Fitting a minibinder to an N-acetyltransferase

How does a helix hold on to a surface made of strands and loops? This site on an N-acetyltransferase mixes hydrophobic side chains, charges of both signs and exposed backbone, and a binder must compensate every polar group that it takes out of water.

The target sequence: MRFEPFVLDGEHQRVPVSIEPMTQEDAESTDSPPTWQTSWTSEYLADDRFEKYAAKAGNELIALGAYEILEHSLVVHIAYMEAQPGSNPTMDGGRPKYAGIGRLMIAYGIKLSIDNGFAGDVVLEAKTGELARHYERDFGAVRLPMFASSAPRYLIADEAAKRIFFTYLA

The starting binder, a helical protein of 74 residues: SFEEKEREVKILLTGAFHETEIDMKYNGGSPNAKKFKRNLDFLKTLRDIAEKAKTEEELDELLKELREFFKEQQ

This is the structural model for those sequences.
């Protein structure tokens, strides 16, 4: 079995996606119209602790993700992920070009977790209550207890992680 | 049930490790290095026990230890 990424177009058809290390050109394109919500050339995202990846449908950059491998915690932290402006429902008048980008980028975090021997465990932040409910409801995420972090964090593990990852196995 | 407690232990352990790593990143200067090492060693011990636990009573003790750990960080 092999990991075969895809997203869905407006007719719910699978569109093959490649996921490769983010290039400087990929990062720079986020600063040109249509401009992304995050500048992926920022000094914060240049931090070497982040492994950054670009998802592309053909030659079209559709998403970027920044992942952190946490060897003590045995999880992959999905630190940032962002879909292209044309696929963000709130930015594109409610009609995204591609659907399933968030699930795909979470699944890639799960793949990194598996590849590092962490059994597919991933952690991500929910900066809004709406996003937290989405993670819980749609991805089976569970809230982690806190004492140092400034935003709620959620674990995706076990059967929830398996279901997400298996979406993309052929 | 055993399975429910097993899941709760995993959530608390994952949270404890992750919050400790965050705390290290913010406060990891030399005065705190011994504290972080002690905490990580303690959590690694609890994780090993959790992997080997066979009874609800063993999991209850882990839950108690983990809840105390979080209380001590506040």
């Amino acid at each position: 079995m092999r990991f075969e990424p895809f997203v869905l177009d407006g007719e719910h058809q699978r569109v093959p996606v490649s996921i490769e290390p983010m290039t400087q050109e990929d990062a720079e394109s986020t600063d040109s119209p249509p401009t992304w919500q995050t500048s992926w050339t920022s000094e914060y995202l240049a931090d070497d602790r982040f492994e950054k990846y670009a998802a592309k449908a053909g030659n079209e950059l559709i998403a970027l993700g920044a992942y952190e491998i946490l060897e003590h915690s045995l999880v992959v932290h999905i630190a940032y992920m962002e879909a292209q402006p044309g696929s963000n429902p709130t930015m594109d008048g409610g009609r995204p070009k591609y659907a399933g980008i968030g699930r795909l980028m979470i699944a890639y975090g799960i793949k990194l977790s598996i590849d590092n021997g962490f059994a597919g465990d991933v952690v991500l932040e929910a900066k809004t209550g709406e996003l937290a409910r989405h993670y819980e409801r749609d991805f089976g995420a569970v809230r982690l207890p806190m004492f140092a972090s400034s935003a709620p964090r959620y674990l995706i593990a076990d059967e929830a992680a398996k279901r997400i990852f298996f979406t993309y196995l052929a | 049930s055993f399975e429910e407690k097993e899941r709760e232990v995993k959530i608390l352990l994952t949270g404890a490790f992750h919050e400790t790593e965050i705390d290290m990143k913010y406060n990891g200067g030399s005065p705190n290095a011994k504290k972080f090492k002690r905490n990580l060693d303690f959590l690694k011990t609890l994780r090993d026990i959790a992997e080997k636990a066979k009874t609800e009573e063993e999991l209850d003790e882990l839950l108690k230890e983990l809840r105390e750990f979080f209380k001590e960080q506040q």

All structures and changes in binding here come from computer prediction, with nothing measured at the bench. Each variant is built on the best design so far, the incumbent, and compared with it. Residues belong to the binder unless identified as the target's.

1. T14M/E19W/F69I makes predicted binding much weaker. E19 hydrogen-bonds to the backbone of the target loop F147–S149; tryptophan gives up those bonds and finds the backbone of target P145 instead. M14 extends its packing to target V75 and D121, and I69 still meets target F147. Losing the glutamate is a plausible cause, though the mutations cannot be separated.

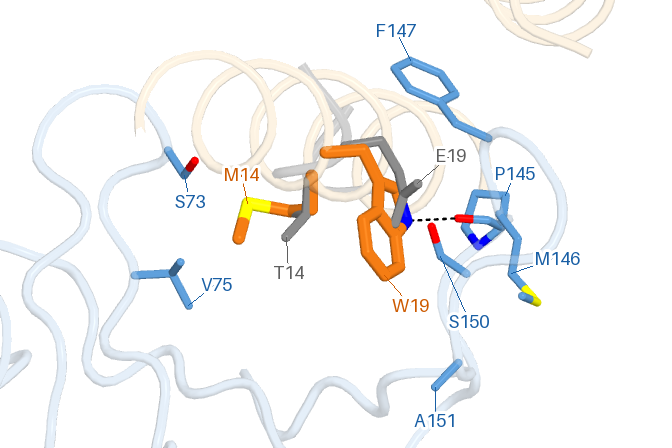
E19W and T14M near target V75, P145 and F147, with old side chains gray, new ones orange and target residues blue. Only one of the repeated predictions is pictured each time, with dashes for its possible hydrogen bonds; the text counts only contacts that most of the models share.

2. With K10I/L12K/K25E, predicted affinity is much lower. K10 loses its salt bridges to target D121 and D158, and K25 its bridge to target E68, while position 12 only grazes the target either way. These acidic patches probably want positive partners.

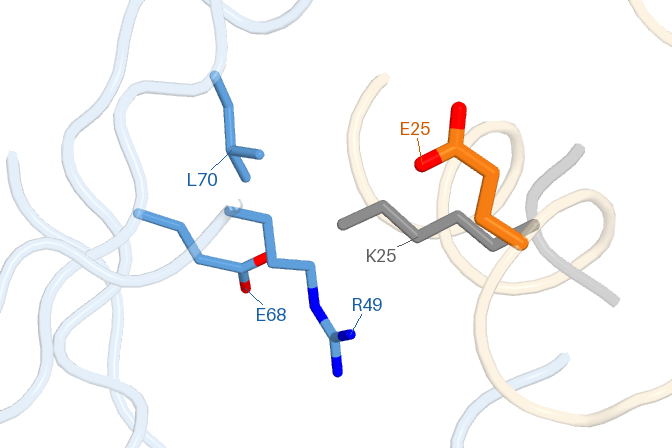
K25E beside target R49, E68 and L70.

3. F17V/R47H/Q73F is expected to be a much weaker binder. V17 and F73 keep their predecessors' packing partners, but histidine loses R47's hydrogen bond to the backbone of target H72 and scarcely reaches target L74. E19 also sheds bonds to the target loop, so the damage may extend beyond the mutated sites.

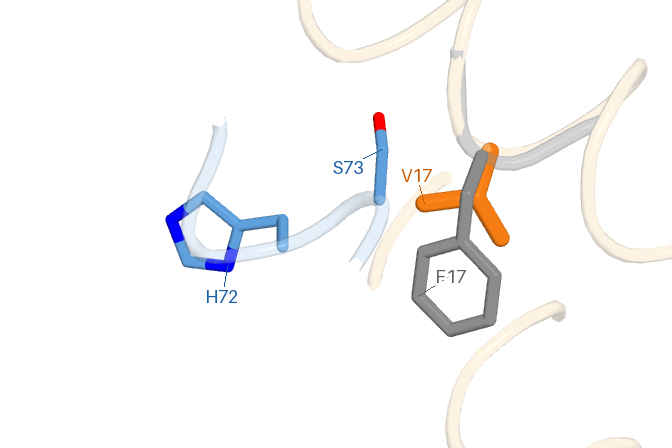
F17V against target H72 and S73.

4. K25R/F70I has a positive predicted effect and becomes the incumbent. Arginine keeps the salt bridge to target E68, adding a hydrogen bond to the backbone of target I69 and packing against target L70. I70 covers target P145 and F147 as phenylalanine did. The broad guanidinium group, able to serve several partners, may explain the gain, although neither mutation is tested alone.

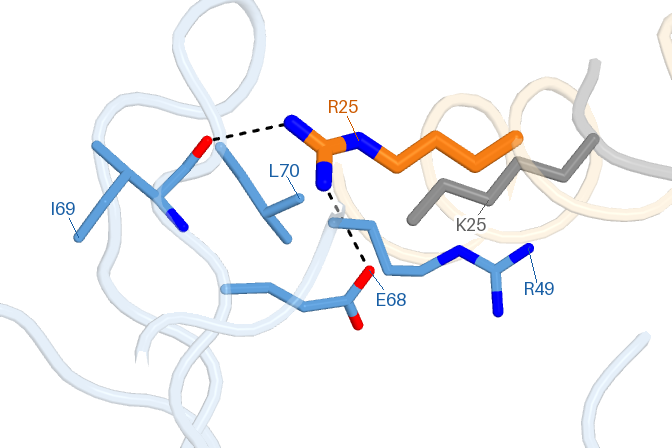
K25R among target R49, E68, I69 and L70.

5. G15A/F17L leaves predicted affinity about the same, and is not kept. Alanine settles against target L144 and P145, which glycine only brushed, and its backbone bonds to target R153. Leucine keeps hold of target S73 but loses target H72. Gains and losses may cancel.

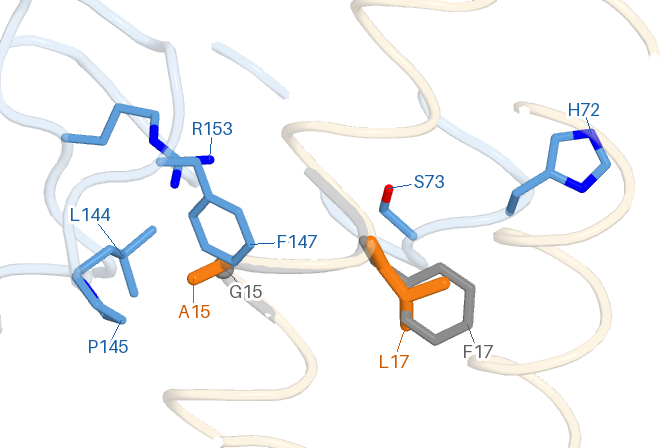
G15A and F17L with target H72, S73, L144, P145 and R153.

6. Predicted binding is much weaker for D23K/K44R/R47Y. Tyrosine preserves packing against target L74 but loses R47's bond to the backbone of target H72. R44 now bonds to that backbone, apparently without making up for it, and position 23 loses its contact with target A148.

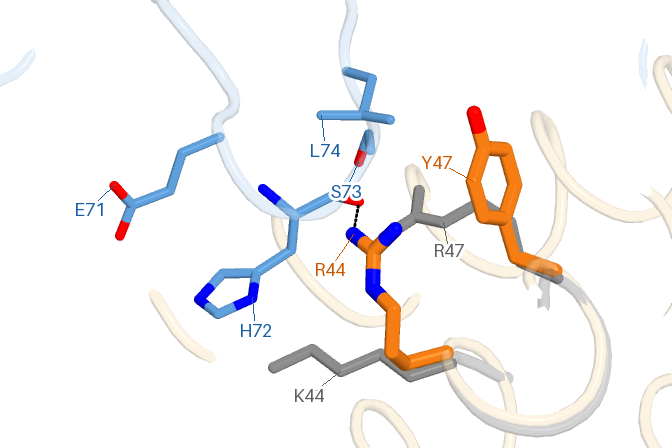
R47Y and K44R along target E71 to L74.

7. F17L/E21R/R25Q has a strongly negative predicted effect. E21 hydrogen-bonds to the backbone of the target turn E71–S73, a natural job for a carboxylate. Arginine abandons the turn and pairs with target E68, which Q25 no longer holds. Since F17L is tolerated in variant 5, suspicion falls on the other mutations.

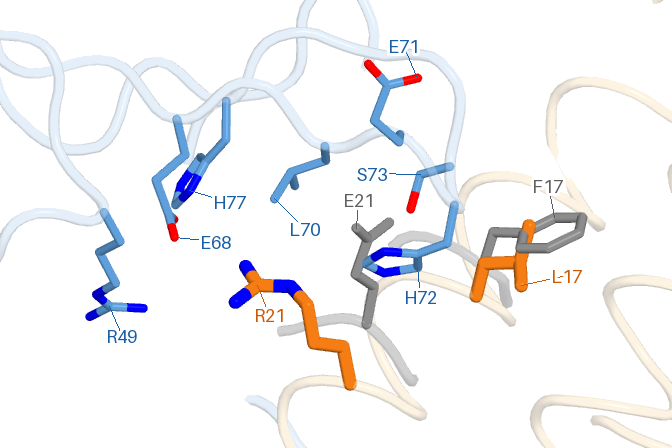
E21R and F17L near target R49, E68 and L70 to S73.

8. For F17H/E21N/Q73V, predicted affinity is far lower. The binder cannot be placed reliably on the target, so there are no new contacts to interpret. The replaced residues had held the target's E71–S73 turn and F147, but which loss matters is unclear.

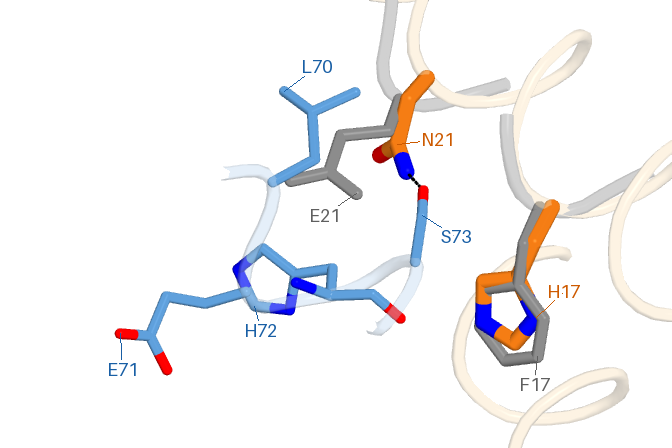
E21N and F17H with target L70 to S73.

9. E19Q/E21T is expected to be a weaker binder. In the incumbent, E19 both bonds to the target loop and forms a salt bridge with target R153; of these polar links, neutral glutamine retains only a hydrogen bond to that arginine. Threonine still bonds to target S73 but misses the turn's backbone. Polarity alone seems a poor substitute for these carboxylates.

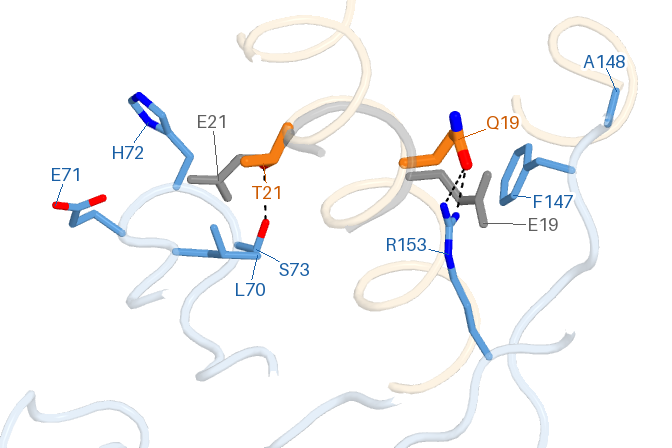
E19Q and E21T with target L70 to S73, F147 and R153.

10. F17A/Y26I makes little difference to predicted binding, so the incumbent stays. Alanine keeps the hydrogen bond to target S73, which comes from the binder's backbone and needs no ring. Isoleucine drops Y26's bond to target Y44 and most of its contact with target R49. Neither aromatic ring looks essential.

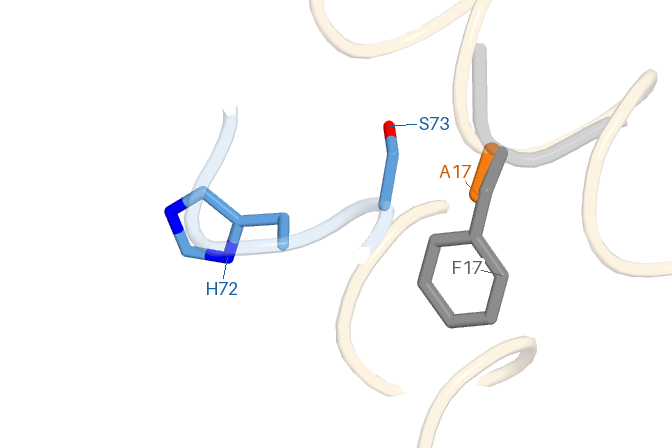
F17A beside target H72 and S73.

11. E19S/R47M gives much lower predicted affinity. Serine hydrogen-bonds to target R153 but supplies neither the salt bridge nor the bonds to the target loop. Methionine makes no lasting contact where R47 held target H72 and L74, and K44 lets go of target H72 too. Either lost anchor could account for the drop.

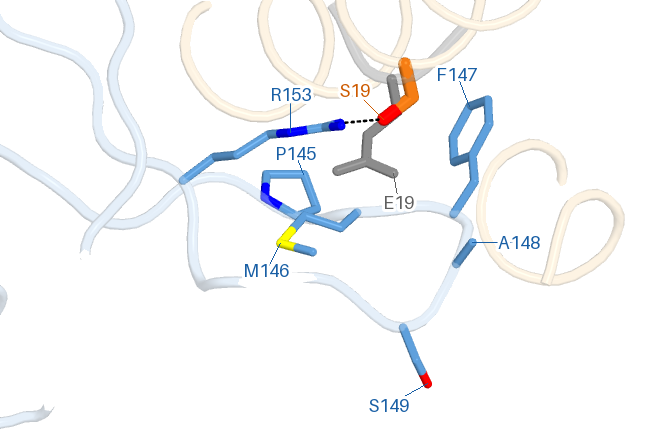
E19S near target P145 to S149 and R153.

12. The predicted effect of E21H/Q73N/Q74L is strongly negative. Histidine rests against target H72 without any of E21's hydrogen bonds, and the backbones of F17 and H18 lose their bonds to target S73. The binder's tail also releases target F147. E21 may help seat this whole stretch of helix.

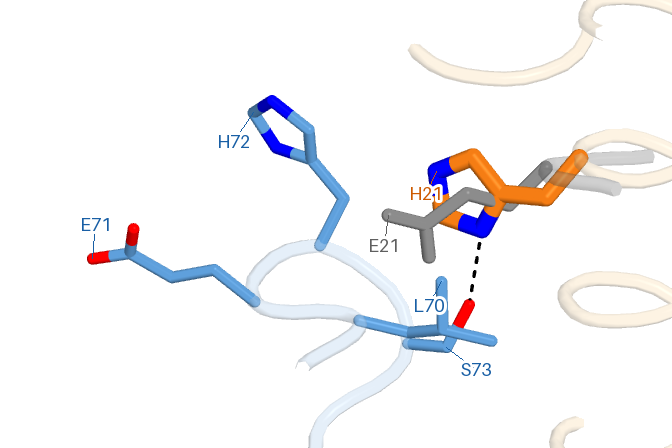
E21H facing target L70 to S73.

13. L12A/I22A/Y26F weakens predicted binding. A22 loses isoleucine's packing against target L70 and H77, A12 retreats from target P145, and F26 lacks the hydroxyl that bonded to target Y44. Variant 10 loses that bond without evident cost, so reduced hydrophobic packing is the likelier cause.

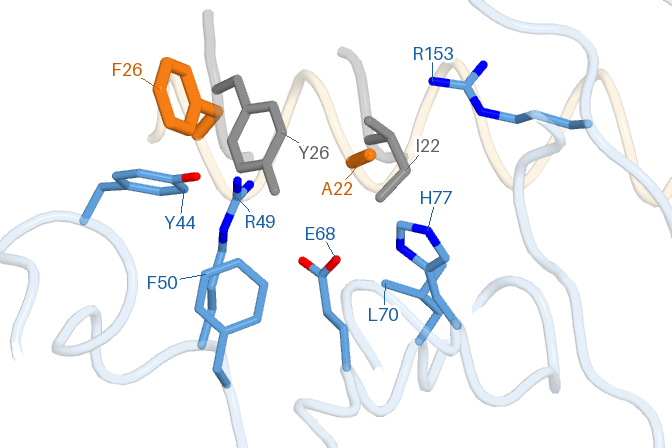
Y26F and I22A with target Y44, R49, L70 and H77.

14. L12Y/Y26R/Q73N is expected to be a stronger binder, and takes over as the incumbent. Tyrosine lies against target P145 as leucine did, N73 has little of glutamine's contact with target F147, and R26 trades a bond to target Y44 for a like-charge approach to target R49. These contacts do not explain the gain. It may be indirect, since H18 now bonds to target H77 and R25 shifts its backbone partner from target I69 to target R49.

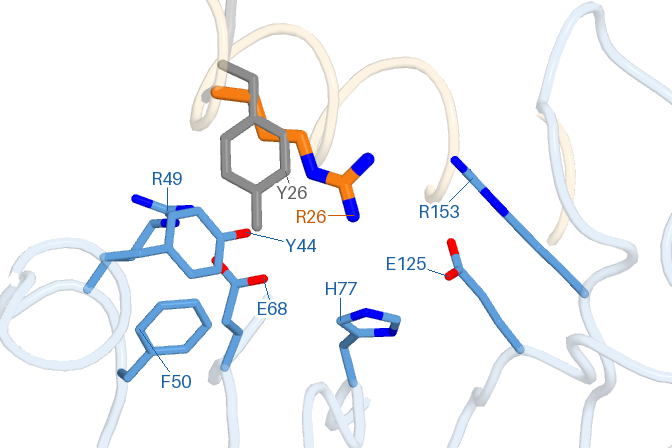
Y26R near target Y44, R49, E68 and H77.

15. Predicted affinity is lower with K10R/R47N. R10 preserves the salt bridges to target D121 and D158, whereas the short asparagine loses R47's hold on target H72 and L74. With the other contacts unchanged, position 47 is the probable cause.

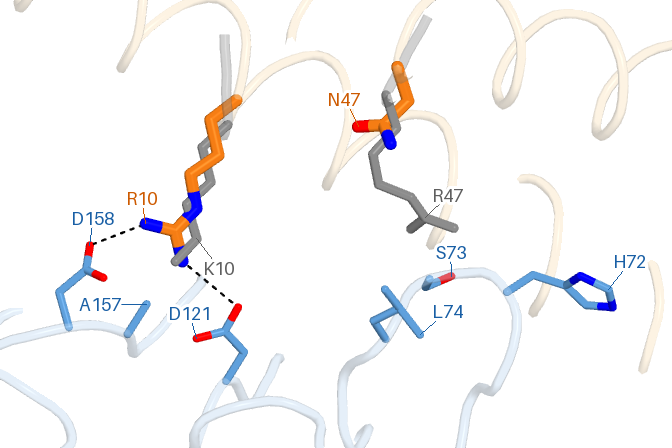
K10R and R47N with target H72, L74, D121 and D158.

16. I11P/E21D/I22V leads to much weaker predicted binding. Aspartate keeps the charge and the bond to target S73, but seems too short to engage the turn's backbone. Valine loses target L70 and H77, while proline loses target L144 and may also distort the helix.

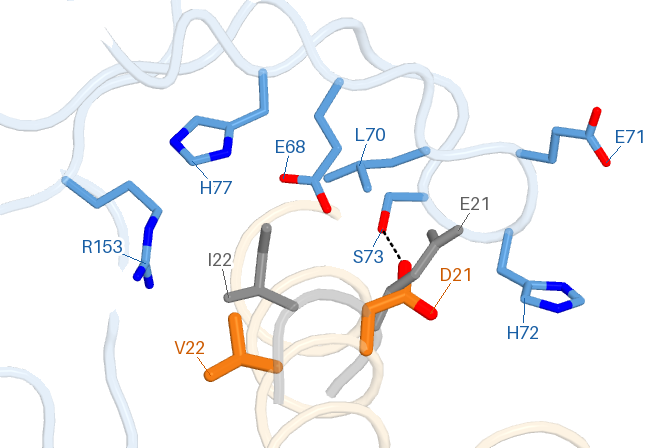
E21D and I22V near target L70 to S73 and H77.

17. I22F/K44E/R47Q is expected to be a far weaker binder. The bulkier F22 leaves target L70 and H77 for target R153. E44 and Q47 lose the hydrogen bonds their predecessors made to target H72 and only skim the surface. Both the displaced packing and the loosened second helix could contribute.

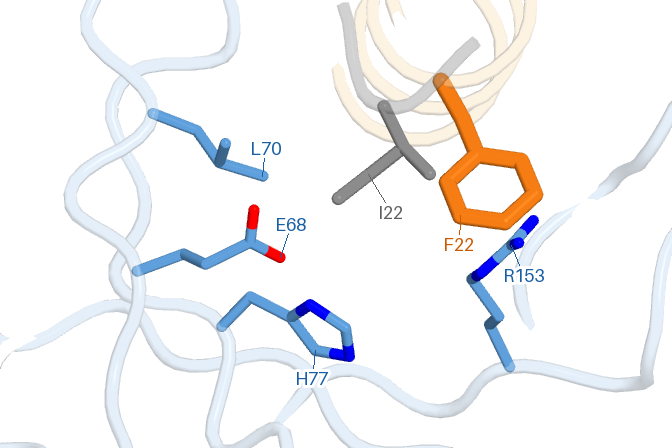
I22F among target E68, L70, H77 and R153.

The best design overall is variant 14, which carries L12Y/K25R/Y26R/F70I/Q73N relative to the start. Its predicted binding is much stronger than the starting design's, and its interface is modelled with confidence.

Its sequence: SFEEKEREVKIYLTGAFHETEIDMRRNGGSPNAKKFKRNLDFLKTLRDIAEKAKTEEELDELLKELREFIKENQ

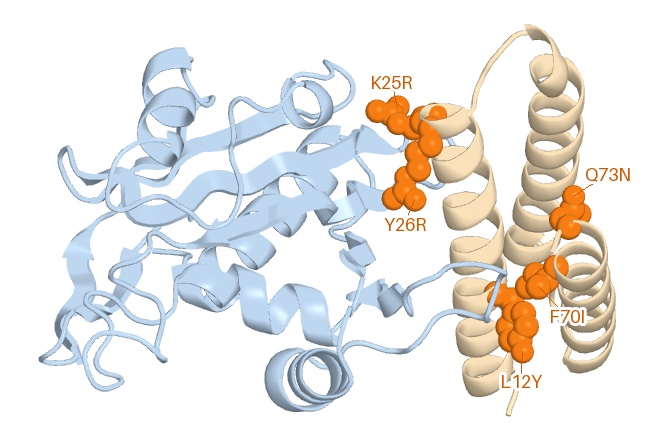
The final complex, with the target pale blue, the binder pale orange and side chains that differ from the start as orange spheres.

So what does this target want? Because mutations always come in groups, the lessons for single positions are inferences. The predictions favor a first helix carrying glutamate at 21, long enough to bond to the backbone of the target's E71–S73 turn, and glutamate at 19, paired with target R153. They favor positive charges on either side, with K10 facing target D121 and D158 and R25 facing target E68. From the second helix, they favor arginine at 47, reaching the backbone of target H72, with K44 alongside.

For packing, the predictions favor a medium-sized hydrophobic side chain at 22, with isoleucine fitting target L70 and H77. H18, never varied, bonds to target H77 and R153, while I11, Y12, T14 and I70 cover the hydrophobic patch around target L144, P145 and F147. Positions 17 and 26 appear more forgiving. The changes to avoid, on these predictions, are shortening or neutralizing the glutamates, stripping positive charge from opposite the acidic patches, resizing I22 and replacing R47.